Client: My target is a bacterial DNA-binding protein. What is the site like?

Consultant: It is mostly helical surface with adjoining loops, mixing positive charges with aromatic side chains.

Client: The target sequence is: METLGMAPGVIGVAARIFITWEDVMELLGCRKSKAYKIVHEVNECAKKKGNSPFPSGKANKYLFSEIYGIPIEEVNRVISNR

My starting 84-residue minibinder is: SSATLRRARAITAEISGFDEYIAPVRPMLNGEDGGDDEMSDAERLEILAIAVRDFADFNRGSLSPSDRDAIDRMFAVYRAARAQ

Folding the sequences together gives this model.
Amino acid sequence: METLGMAPGVIGVAARIFITWEDVMELLGCRKSKAYKIVHEVNECAKKKGNSPFPSGKANKYLFSEIYGIPIEEVNRVISNR
Amino acid sequence: SSATLRRARAITAEISGFDEYIAPVRPMLNGEDGGDDEMSDAERLEILAIAVRDFADFNRGSLSPSDRDAIDRMFAVYRAARAQ
């Protein structure tokens, strides 16, 4: 979404509710296999809360932020660079 | 081993919808990630097994008998590899 060309856009990137294994690699500086396992564990936590998990390689960004103690603003910055 | 991983991947190809399910991680599983040898075949097999388990849980009520059979065979391959 664009306004006057001076306001920050919220088009798509900040609005998506998932984080990918690639984003996890960047945020945590971990290897691919670790990043995938982290995404898997976030999805396991989602299931325990009664929520639907995301498909393989993706997880809820808010739950990731809560579990790993990374501010949602930092998570959003990483996913917005994609 | 690479032979074990290839066998497991061939079995998963029989599972309806699984390829679409794992699309985000397919390059990692295929070894086409472009980096140094970051993942061993044993690690790839483990990730594949996790993905199959997640897929089965996600689709529990909609798996055909042939899908369930392929899933069971894939885990048999995985367990045999882990026991050695």

Consultant: The structures and outcomes here are all model predictions, untested by experiment. The target offers basic R31, K32, K37 and K47, aromatic W21, Y36 and H40, and a loop running through P53, P55 and S56. Each variant makes swaps in the binder's current lead, initially your starting design.

Client: Binder E43 grazes target R31 and S33, and binder I47 lies against target Y36 and K37. How does E43R with I47M compare?

Consultant: It is predicted to bind worse, so the lead stays. No reliable pose emerges; arginine may be repelled by target R31.

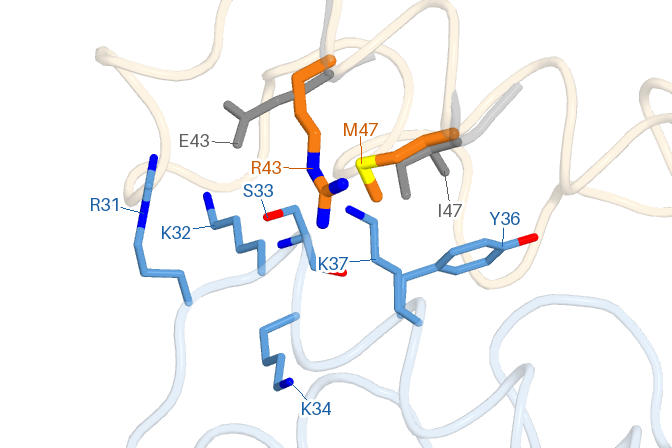
E43R and I47M overlaid on the earlier pose near target R31, S33 and Y36, with old side chains gray, new ones orange and target residues blue. Dashes in these pictures mark polar contacts in a single prediction; the discussion ignores those that don't recur across predictions.

Client: Binder V25 rests on target W21 and Y36, while E38 forms a salt bridge and backbone hydrogen bond with target R31. Should I prioritize V25R with E38P?

Consultant: No, predicted binding falls, and the docking is uncertain. A long, charged arginine may suit that aromatic patch poorly.

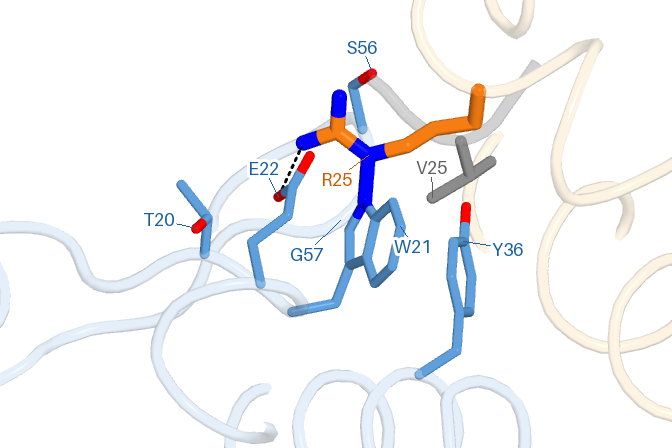
V25R near target W21, Y36 and S56.

Client: Binder D54 hydrogen-bonds to target H40, close to the like-charged E44; binder S62 has no steady contact. Evaluate D54G with S62R.

Consultant: A better binder by prediction, and it becomes the current lead. Neither new residue holds the target. Binder D37 gains hydrogen bonds with target K32 while binder E38 loses its salt bridge, but the contacts don't reveal which swap helps.

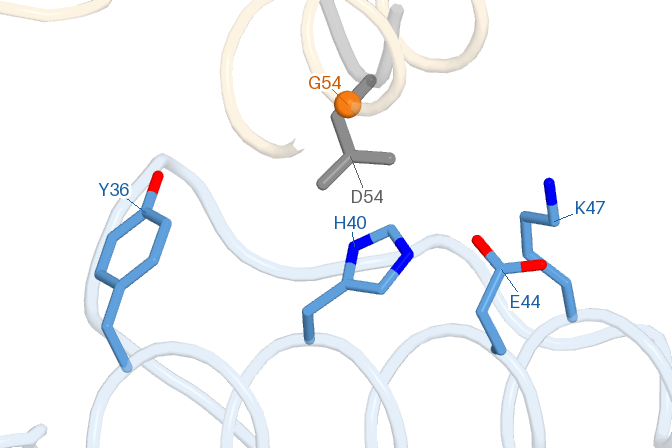
D54G near target H40, E44 and K47.

Client: Binder D37 now lies against target R31 and K32, hydrogen-bonding to the latter. Binder E43 bonds with target R31 and S33. Is D37G with E43Y predicted to bind less well than the current lead?

Consultant: Yes, it is predicted to bind far less well, with no dependable pose. Removing these acids probably costs the grip on a basic stretch.

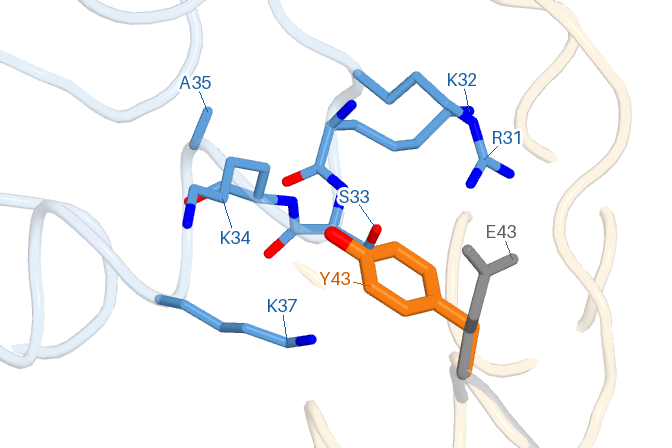
E43Y overlaid on the earlier pose near target R31 and S33.

Client: Binder G54 has no lasting contact, and F58 only brushes target P53. Explain what G54D with F58W does.

Consultant: It greatly enhances predicted binding and becomes the lead. D54 recovers its hydrogen bond to target H40, W58 settles on target S52 and P53, and binder Y21 gains a backbone hydrogen bond with target S56. The larger ring plausibly fills space that phenylalanine leaves open, though neither swap is isolated.

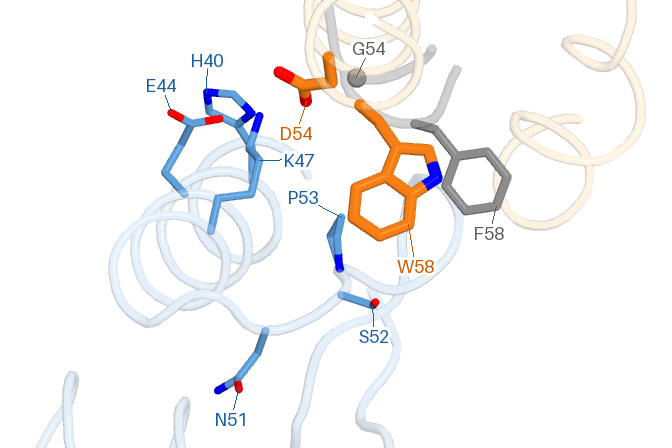
F58W and G54D near target H40, S52 and P53.

Client: Here binder D37 rests on target K32, and D54 bonds to target H40 near E44. Does D37E with D54H strengthen predicted binding?

Consultant: No, predicted binding gets much weaker, and the placement is unclear. Glutamate may be too long for the loop, or histidine too bulky beside target H40.

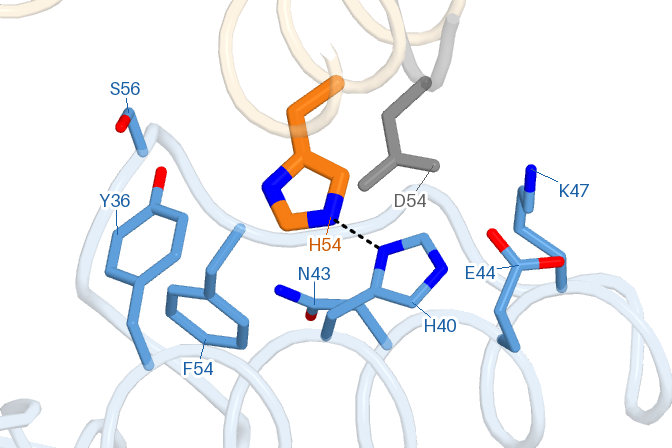
D54H near target H40, E44 and K47.

Client: Binder I22 skims target S56, M28 nestles against target W21, K32 and Y36, and I47 also meets Y36. How does the I22Q, M28Q, I47L variant compare?

Consultant: It is expected to bind far worse, without a settled pose. Polar glutamine may be a poor substitute for methionine among aromatic rings, but any of the swaps could contribute.

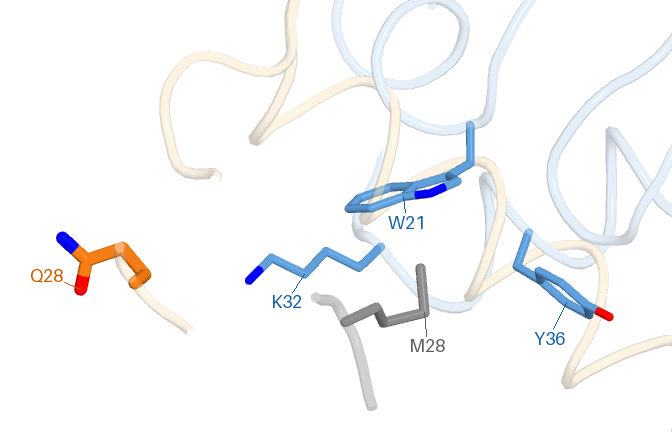
M28Q overlaid on the earlier pose near target W21, K32 and Y36.

Client: Binder E46 forms a salt bridge with target K37, and I47 leans on target Y36. Should I prioritize E46R with I47T?

Consultant: No, predicted binding falls steeply, and no convincing complex forms. Arginine likely turns attraction into repulsion, while threonine offers the tyrosine less nonpolar surface.

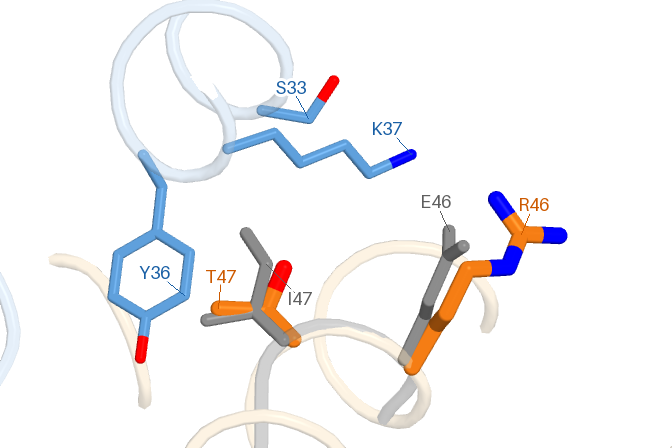
E46R and I47T overlaid on the earlier pose near target Y36 and K37.

Client: Binder E38 now hardly reaches target R31, and S66 makes no steady contact. Evaluate E38F with S66A.

Consultant: A better binder in the model, so both swaps carry forward. F38 hydrogen-bonds to target R31 through its backbone, which needs no aromatic ring, and A66 stays off the target. Alanine may steady its helix, but the contacts explain little.

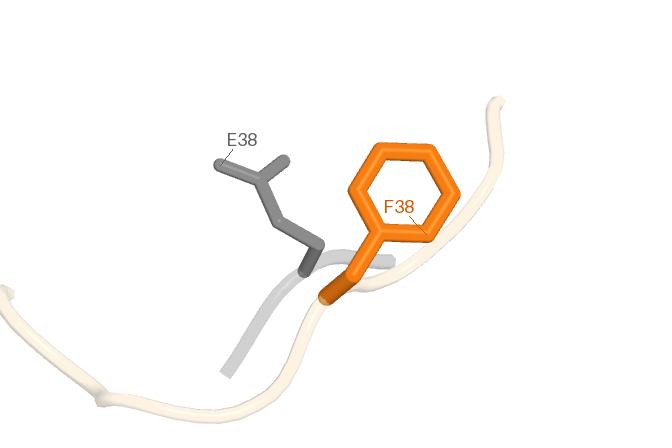
E38F, with no target residue close enough to be drawn.

Client: Binder F38 has that backbone bond, I47 touches target S33 and Y36, and V52 has no stable contact. Is the F38P, I47M, V52T variant expected to bind less well?

Consultant: No, it is predicted to bind better, and this becomes the lead. P38 only grazes target R31, M47 lies on target Y36, and T52 stays clear. Binder D54 gains a salt bridge with target K47, perhaps through a shift in seating. P38 and M47 both appear in earlier variants predicted to do worse, so their companion swaps may be responsible there.

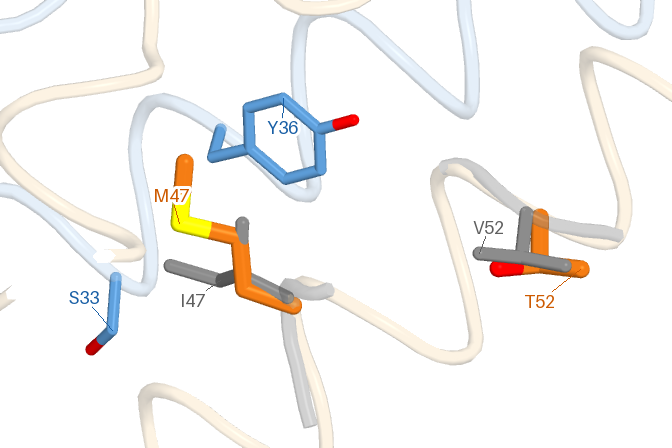
I47M and V52T, with target S33 and Y36.

Client: Binder Y21 lies on target P55 and S56, with a backbone bond to S56. Binder V25 touches target Y36 and S56, and M47 touches Y36. Explain what Y21F, V25I and M47I do.

Consultant: They impair predicted binding, so the lead stays. Each new residue keeps its predecessor's contacts, but packing is lost elsewhere: binder E46 on target K37, binder D57 on target K47, and binder W58 on target N43. Small shape changes may displace the binder's long helix.

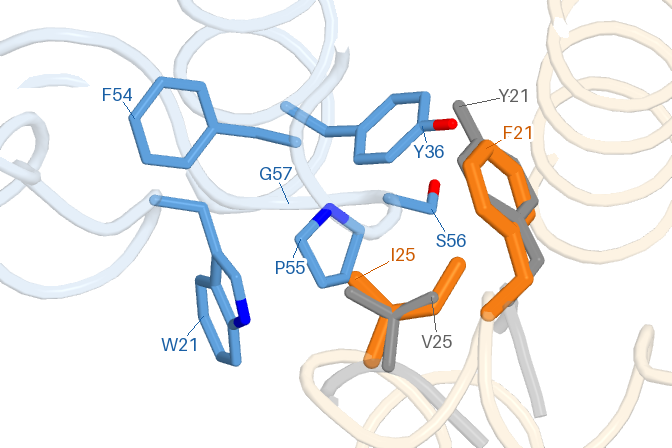
Y21F and V25I near target Y36, P55 and S56.

Client: Binder M39 covers target K32 and S33, while Y21 holds target P55 and S56, and M47 meets target Y36. Does Y21N with M39S and M47I strengthen predicted binding?

Consultant: No, computed binding gets far weaker, and the pose is unresolved. Small polar residues probably cannot replace the packing of a ring and a methionine.

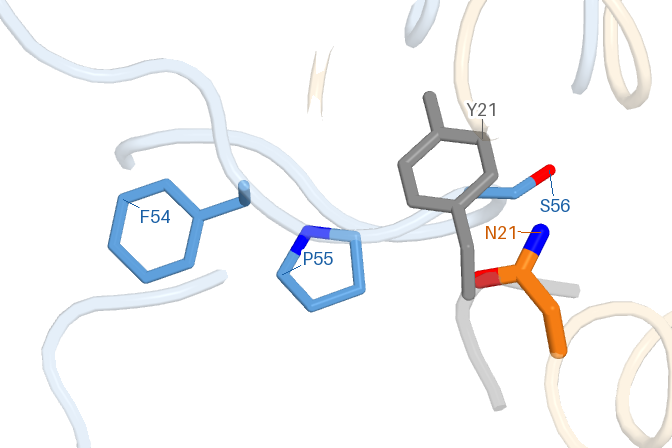
Y21N near target F54, P55 and S56.

Client: Binder D37 now has a salt bridge to target R31 and hydrogen bonds with K32; binder Y21 still rests on target P55 and S56. How does Y21F with D37S compare?

Consultant: It is predicted to bind far worse, with no trustworthy pose. Serine cannot form that salt bridge, a plausible cause, though losing the tyrosine hydroxyl may also matter.

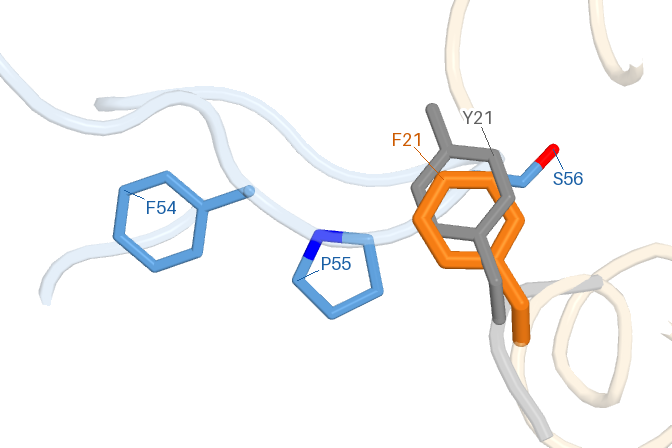
Y21F near target F54, P55 and S56.

Client: Binder V25 sits against target Y36 and S56, and M39 against target K32 and S33. Should I prioritize V25A with M39F?

Consultant: No, expected binding drops sharply, and the model cannot place the binder reliably. Alanine may leave a gap, while a rigid ring may not fit where methionine bends.

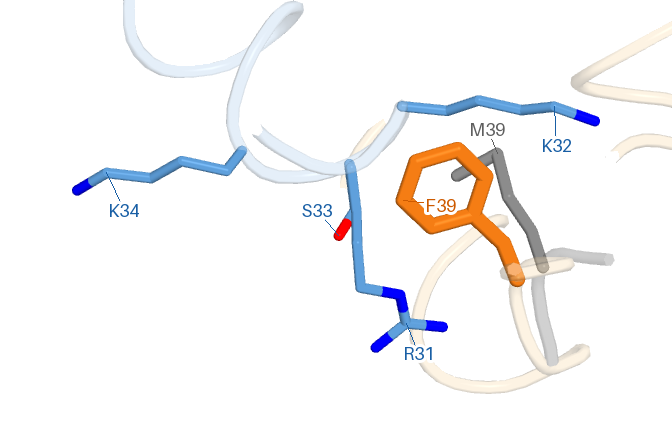
M39F overlaid on the earlier pose near target K32 and S33.

Client: Binder P38 brushes target R31, M47 meets target Y36, and W58 spans target N43, A46, K47 and P53. Evaluate P38E, M47I and W58F.

Consultant: A much worse binder by prediction. E38 just grazes target R31 and K32, and I47 touches target S33, Y36 and K37. F58 scarcely reaches target P53, and binder Y21 loses its backbone bond to target S56. The smaller ring is the likeliest cause, though it is not isolated.

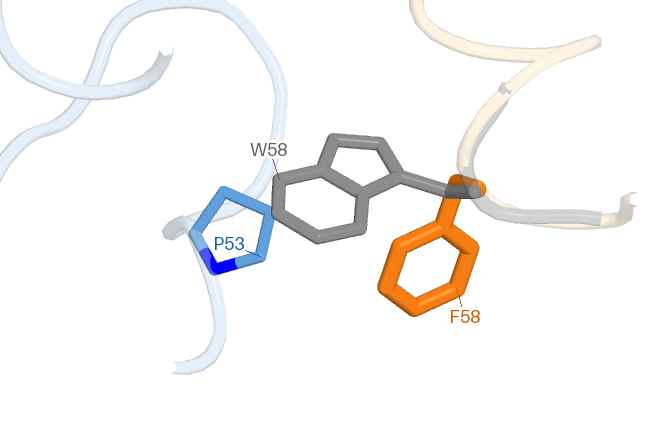
W58F near target P53, with the old binder laid onto the new pose.

Client: Binder G34 skims target K32, E43 skims target S33, and I50 lies across target Y36 and H40. Is the G34F, E43K, I50L variant predicted to bind less well?

Consultant: Yes, its predicted binding is far weaker, and the docking is doubtful. Lysine adds positive charge near a basic patch, and replacing glycine may strain the binder's loop.

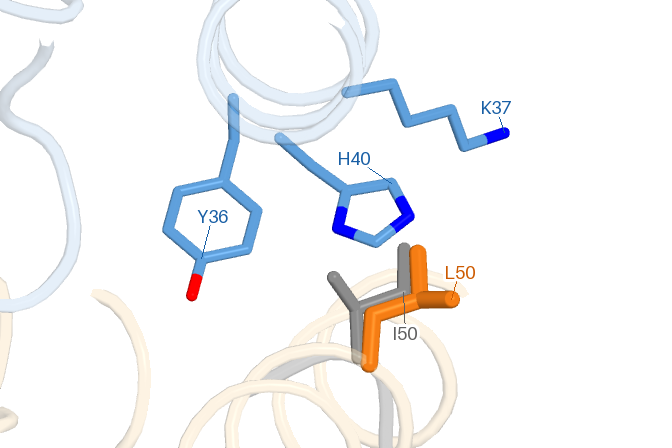
I50L overlaid on the earlier pose near target Y36, K37 and H40.

Client: Starting from those same E43 and I50 contacts, explain what E43D with I50L does.

Consultant: It leaves predicted binding about unchanged, so the lead stays. D43 rests on target S33, and L50 touches target Y36, K37 and H40. Leucine seems tolerated, which points toward G34F or E43K in the previous variant.

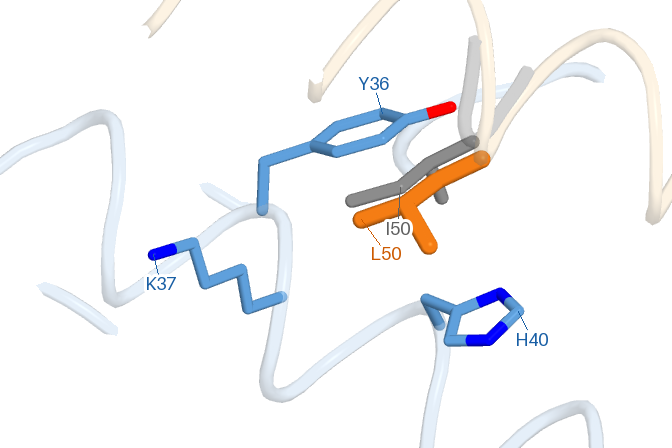
I50L near target Y36, K37 and H40.

Client: Binder M39 lies on target K32 and S33, and M47 on target Y36. Does M39K with M47K strengthen predicted binding?

Consultant: No, modelled binding gets much weaker, with no credible pose. The lysines probably put positive charge where nonpolar packing belongs, close to the target's own lysines.

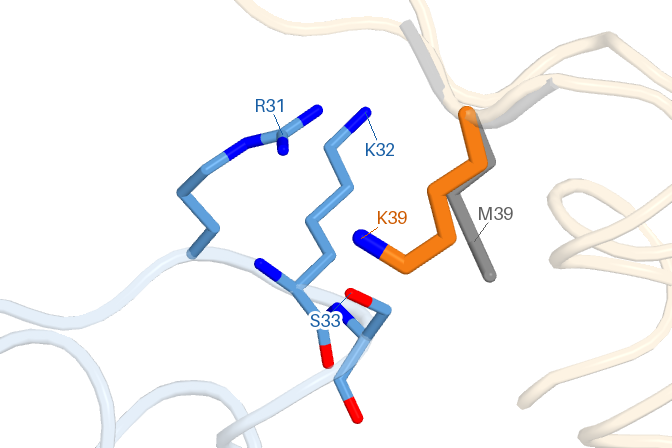
M39K overlaid on the earlier pose near target R31, K32 and S33.

Client: Which design is best overall?

Consultant: The current lead, which carries E38P, I47M, V52T, F58W, S62R and S66A, with D54 restored. It has a confidently modelled interface and is predicted to bind far better than the start.

Its sequence is: SSATLRRARAITAEISGFDEYIAPVRPMLNGEDGGDDPMSDAERLEMLAIATRDFADWNRGRLSPADRDAIDRMFAVYRAARAQ

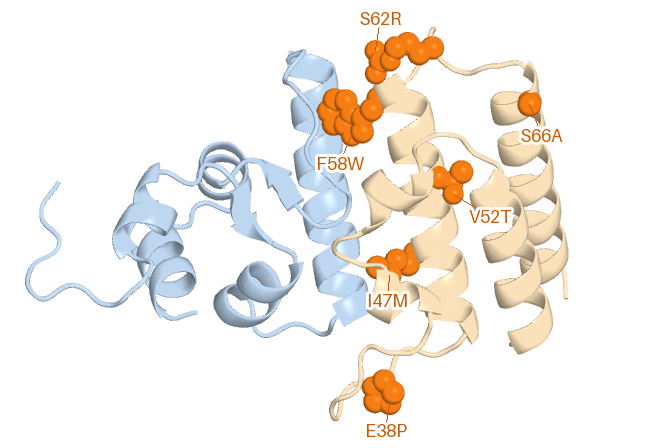
The whole final complex, with the target pale blue, the binder pale orange and side chains differing from the start as orange spheres.

Client: What does this target want from a binder?

Consultant: The predictions favor acids facing its basic residues: binder D33 and D37 at target K32 and R31, binder E46 at target K37, and binder D54 and D57 at target K47. Binder position 43 accommodates either acid.

They also favor well-fitted nonpolar packing. Binder V25, M47 and I50 surround target Y36, with leucine apparently acceptable at 50, while flexible M28 and M39 cover target W21, K32 and S33. Large rings hold the target's loop: binder Y21 at target P55 and S56, and binder W58 between target P53 and the neighboring helix.

The predictions argue against positive charge at binder positions 25, 39, 43, 46 and 47, against replacing D37, and against smaller or more polar side chains at the main packing positions. Because the swaps come in groups, these preferences remain inferences about each position.